# Mutating a nanobody against a Bacteroidota MoaD/ThiS family protein

The surface this nanobody covered on its target, a MoaD/ThiS family protein from Bacteroidota, combined a hydrophobic patch near the C-terminal tail with a short helix and several charged loop residues. Nothing here was measured: every structure and outcome is a prediction.

Target sequence: MQLTIKYFGPLTDITGCREERFEFEKGKTVSELLIALHGKYPELAEQKFKVAHNRELAEGNTRVTSTEIGLLPPFAGG

Starting nanobody: QVQLAETGGGLVQPGGARTLSCAASESLSSFVAVGWYRQAPGKPRELVAEITGDVPGGYGDSLKGRFTISRDNAANTVNLQMNNLAPEDTALYYCNAIYMRGRRIEEYWGQGTQVTVSS

Numbering runs sequentially along each chain, without an antibody numbering scheme. All mutations were in the binder.

## 1. A33Y

A33 in CDR1 only grazed target F8. The A33Y design came out as probably a much worse binder. Tyrosine packed against F8, but the pose shifted, separating binder V32 from target L72 and binder V55 from target P10. The ring likely needed more room than was available.

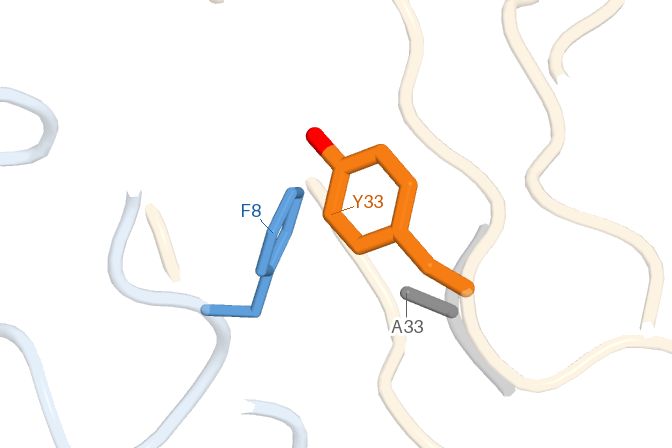
A33Y beside target F8, with the old side chain gray, the new one orange and target residues blue. These views use one predicted model apiece and draw its polar contacts as dashes; only those that persist from model to model count as bonds in the text.

## 2. A33F/T52V

A33 sat near target F8, and T52 in CDR2 packed on target P73. The pair was predicted to hurt binding. F33 reached target F8, L72, P73 and F75, while V52 made only glancing contacts. The contacts lost with A33Y disappeared again, suggesting crowding by the ring, though T52V may have contributed.

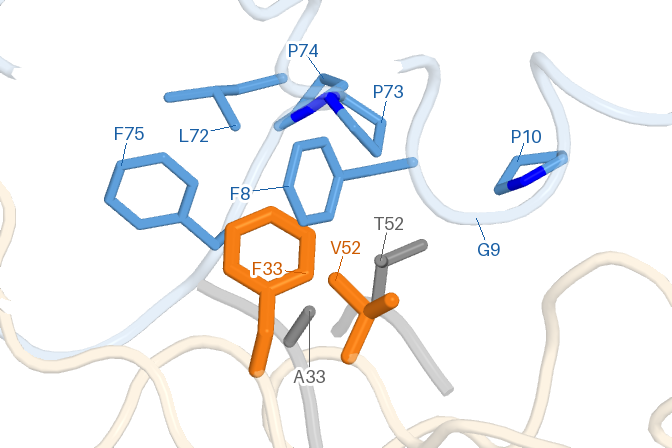
A33F/T52V with target F8, G9, P10, L72, P73, P74 and F75.

## 3. G57D/R103D

G57 in CDR2 brushed target G9. R103 in CDR3 packed on target L57, hydrogen-bonded to its backbone and formed a salt bridge with target E59. The predicted interface was far poorer than that of the best design so far. No reliable pose emerged. An aspartate facing E59 could be repelled, but neither mutation was tested alone.

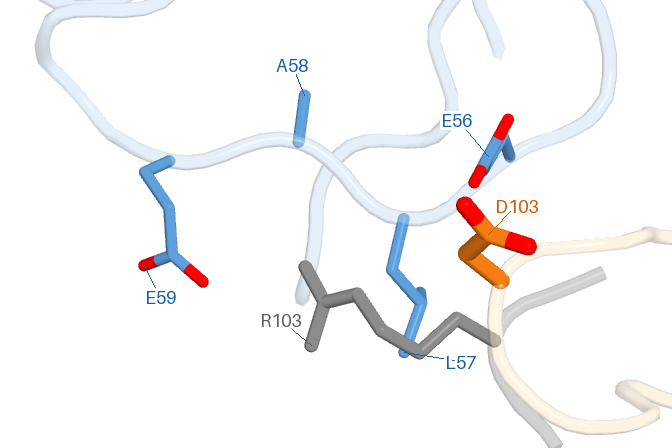
R103D laid onto the earlier pose, near target E56, L57, A58 and E59.

## 4. E50F/R103K

E50 in CDR2 packed on target F8 and G9, hydrogen-bonded to the G9 backbone and paired with target R18. R103 engaged target L57 and E59. The takeaway was that predicted binding deteriorated sharply, with no dependable placement. Lysine kept the positive charge, but phenylalanine could not form the R18 salt bridge, a plausible cause.

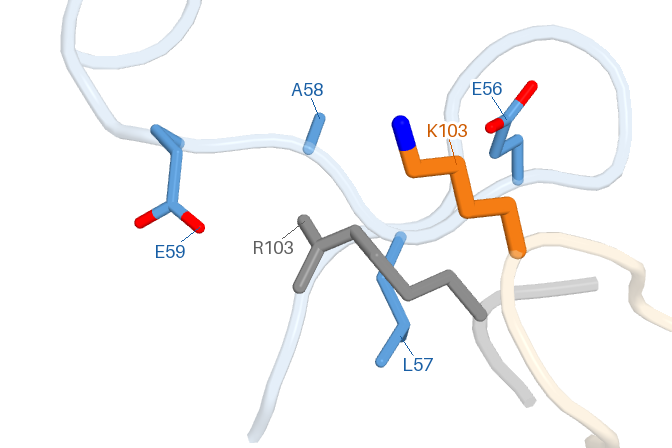
R103K overlaid on the earlier pose, with target E56, L57, A58 and E59.

## 5. E50Y/I105K

E50 paired with target R18. I105 in CDR3 made a backbone hydrogen bond with target R55 and packed on R55 and L72. This design's modelled hold was much weaker, and its pose was uncertain. Removing the acid beside one arginine and putting lysine beside another could both have been costly.

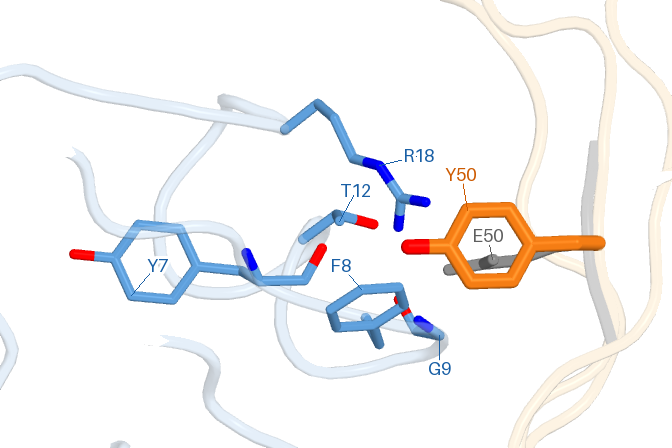
E50Y superposed on the earlier pose, near target Y7, F8, G9, T12 and R18.

## 6. G58A/R103Y

The backbone of G58 in CDR2 hydrogen-bonded to target T12, while R103 engaged target L57 and E59. The result was probably a far worse binder. A58 merely skimmed T12, and Y103 kept only the backbone-to-backbone bond with L57. Losing polar contacts in two loops likely mattered.

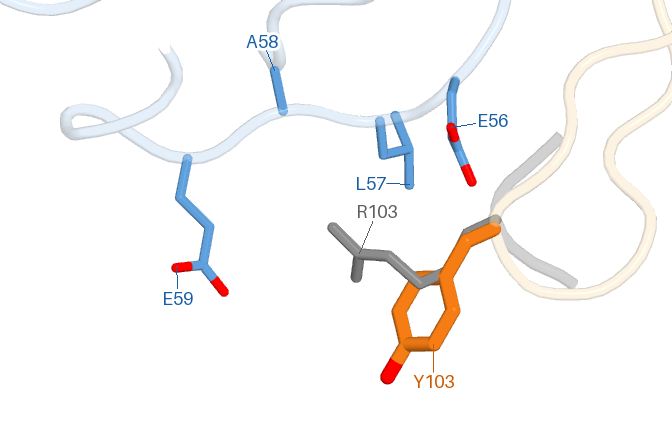
R103Y with target E56, L57, A58 and E59.

## 7. R104N

R104 in CDR3 formed a salt bridge with target E56. Changing it to asparagine hurt predicted binding. N104 hardly reached target R55 or E56, and binder V55 lost target P10. The shorter, neutral side chain was presumably a poor partner for glutamate.

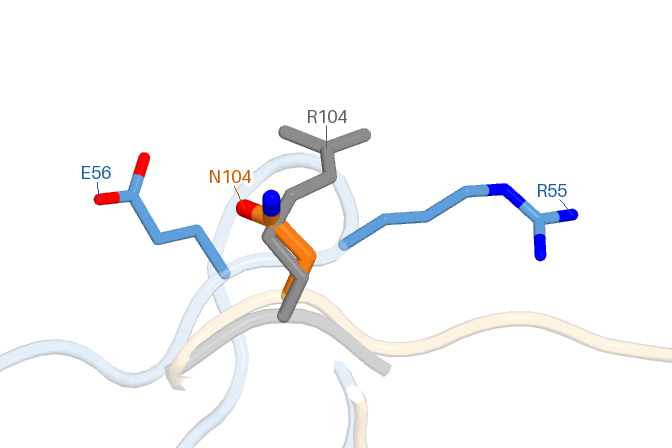
R104N beside target R55 and E56.

## 8. R103H/I105S

R103 contacted target L57 and E59, and I105 lay against target R55 and L72. The computed interface fell well short of the best design so far. Both backbone-to-backbone bonds survived, but H103 lost the salt bridge and S105 lost the packing. Backbone pairing alone was apparently insufficient.

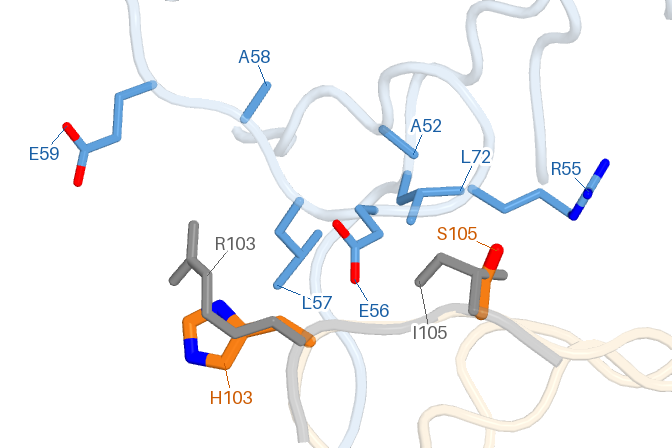
R103H/I105S with target A52, R55, E56, L57, A58, E59 and L72.

## 9. V55Y/E107Y

V55 in CDR2 packed on target P10, and E107 in CDR3 grazed target R55. Predicted binding improved, making this the best design so far, and both mutations were carried forward.

Y55 covered target G9, P10 and D13 and hydrogen-bonded to D13. Y107 packed on target R55 and hydrogen-bonded to target E68. Tyrosine plausibly suited both sites by offering a flat ring plus a hydroxyl for a nearby acid, although their separate contributions were unknown. Elsewhere, binder T52 replaced E50 in bonding to the G9 backbone, and binder Y37 lost its bond to target R18.

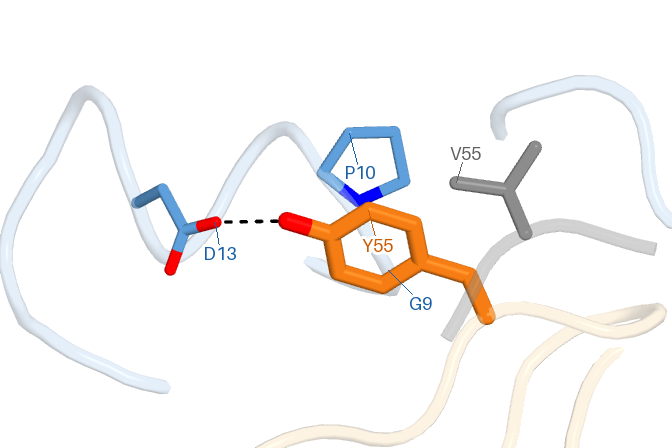
V55Y with target G9, P10 and D13.

## 10. F31W/M100I

F31 in CDR1 brushed target F75, while M100 in CDR3 packed on target L57 and F75. The design's predicted hold was far weaker. W31 stayed peripheral, I100 lost F75, and binder R103 lost its salt bridge to target E59. Branched isoleucine may have lacked methionine's reach, though F31W could share the blame.

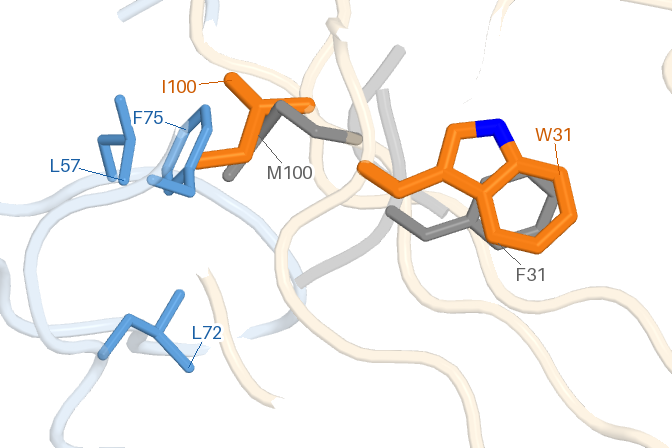
F31W/M100I with target L57, L72 and F75.

## 11. G57T

G57 had no persistent target contact at this stage. G57T was probably a better binder, and it became the best design so far. T57 only brushed target G9 and T12, and binder T52 lost target F75, so contacts did not explain the gain. Replacing glycine may have steadied CDR2.

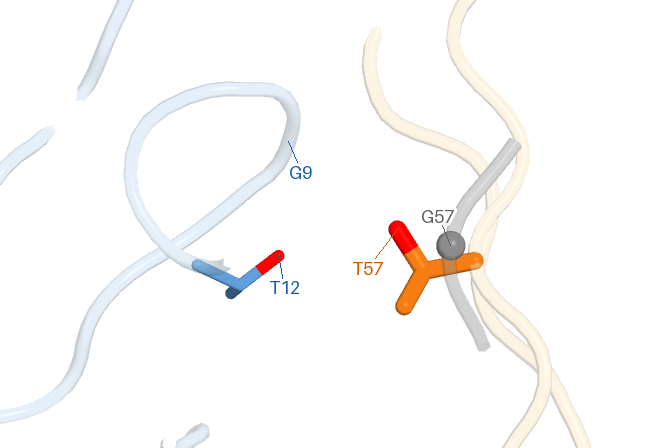
G57T near target G9 and T12.

## 12. T52I/M100D

T52 packed on target F8, G9 and P73 and hydrogen-bonded to the G9 backbone. M100 spanned target L57 and F75. The change hurt predicted binding badly, leaving no trustworthy pose. Isoleucine removed a hydroxyl and aspartate brought charge to a hydrophobic patch, and either could have been responsible.

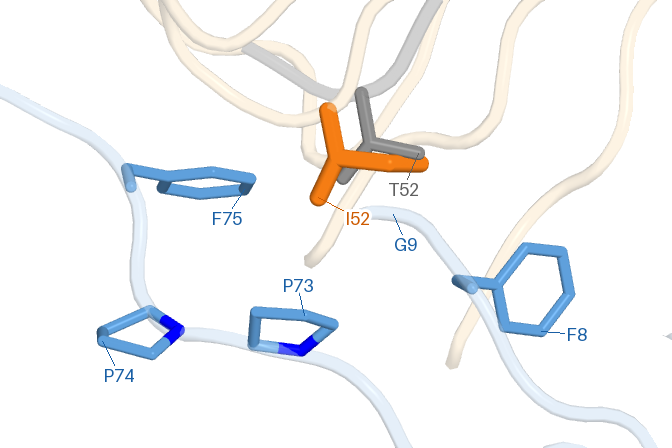
T52I with target F8, G9, P73, P74 and F75.

## 13. E50Y/Y55Q

E50 packed on target F8 and paired with target R18. Y55 covered target G9 and P10 and bonded to target D13. The modelled interface was much worse than that of the best design so far. The nanobody adopted a different pose, with Y50 grazing target H38 and Q55 finding no consistent partner. Losing two CDR2 anchors probably undermined the original placement.

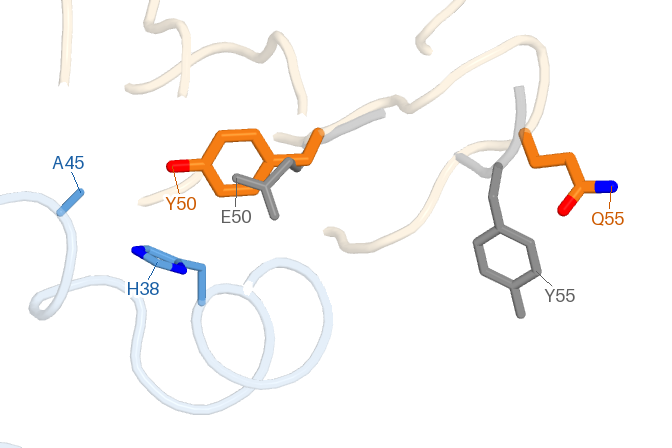
E50Y/Y55Q with the old binder laid onto the new pose, showing target H38 and A45.

## 14. Y55V/Y107D

Y55 contacted target G9, P10 and D13, and Y107 rested on target R55. The upshot was a steep fall in predicted binding. The restored valine made no lasting contact, and D107 hardly met R55 despite their opposite charges. This supported the value of the tyrosines as a pair, without separating them.

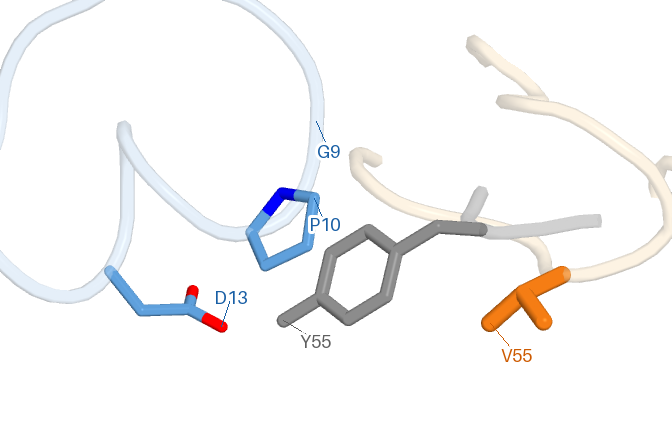
Y55V with target G9, P10 and D13.

## 15. S30V

S30 in CDR1 lightly touched target F75. With valine, the computed hold was weaker. V30 remained just as marginal, while binder I105 gained target L72 and binder R104 lost packing on target E56. These small shifts offered no clear explanation.

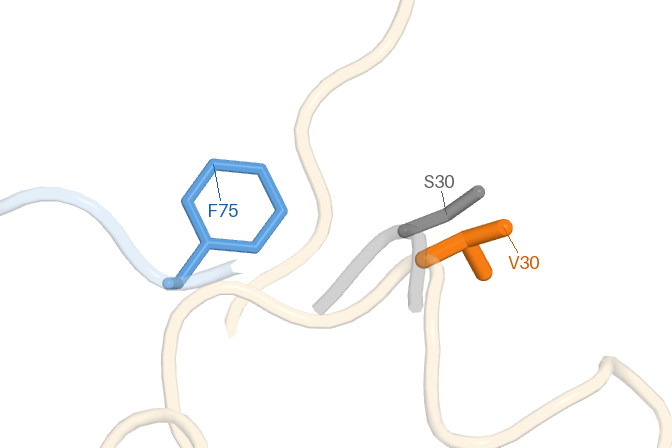
S30V near target F75.

## 16. M100F

M100 packed on target L57 and F75. M100F was probably a much worse binder. Phenylalanine kept both contacts and added target L72, while binder R104 lost packing on target E56. Extra contact was evidently not enough, and flexible, unbranched methionine may simply have fitted better.

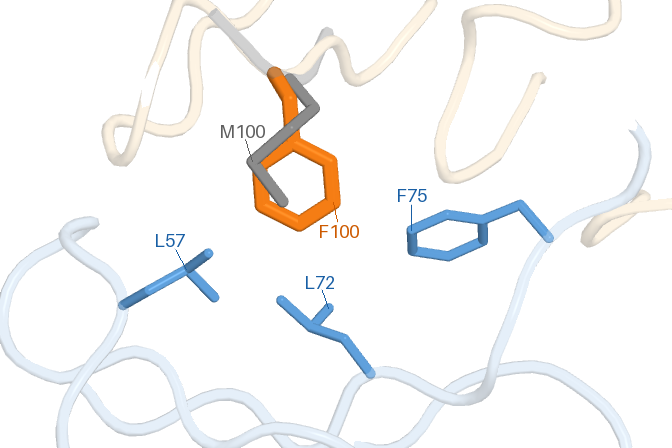
M100F with target L57, L72 and F75.

## 17. S29N/I105L

S29 in CDR1 skimmed target F75, G77 and G78. I105 packed on target R55 and bonded to its backbone. The pair helped predicted binding, and both mutations were kept.

N29 packed on target A76 and hydrogen-bonded to the G77 backbone, while binder D54 gained a bond to the target G78 backbone. L105 kept its R55 contacts and reached target L72. Securing the tail was a plausible benefit, since glycines offer backbone groups to polar side chains. Contact with L72 had also appeared in poorer designs, and neither mutation could be credited alone.

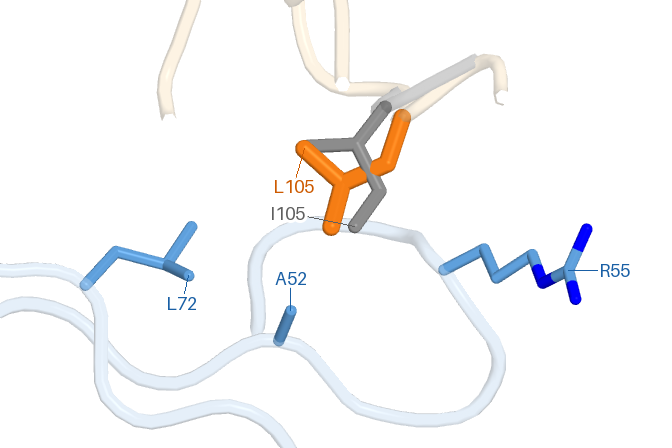
I105L with target A52, R55 and L72.

## What this target wants from a binder

The best design overall was design 17, carrying S29N/V55Y/G57T/I105L/E107Y. It was predicted to bind far better than the start, with a confidently modelled interface.

Final nanobody: QVQLAETGGGLVQPGGARTLSCAASESLNSFVAVGWYRQAPGKPRELVAEITGDYPTGYGDSLKGRFTISRDNAANTVNLQMNNLAPEDTALYYCNAIYMRGRRLEYYWGQGTQVTVSS

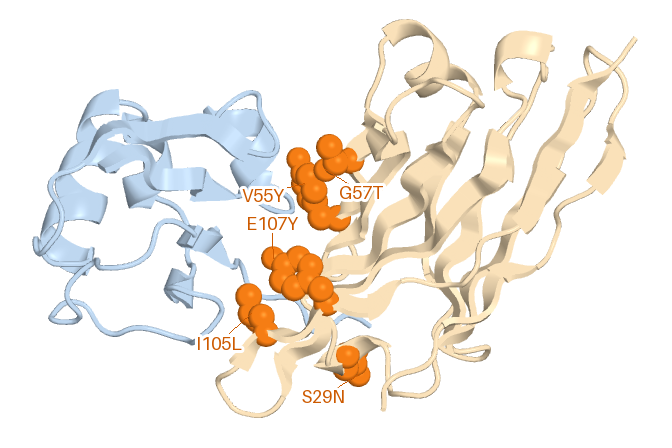
The final complex, with the target pale blue, the binder pale orange and side chains differing from the start shown as orange spheres.

The predictions favored modestly sized hydrophobic side chains over target F8, L57, L72 and F75, supplied by binder V32, A33, I98, M100 and L105. Around that core, they favored an acid at binder position 50 for target R18 and arginines at 103 and 104 facing target E59 and E56. The backbones of binder 103 and 105 paired with target L57 and R55.

At the edges, they favored binder tyrosines at 55 and 107, reaching target D13 and E68. Polar side chains completed the interface: binder N29 and D54 bonded to the target's tail, and binder T57 bonded to target T12 in the final model.

The predictions argued against rings at binder 33, 50 and 100, against valine at 30, and against giving up the charged partners or T52. Evidence for positions 50, 52 and 103 came only from paired mutations, so it was less certain.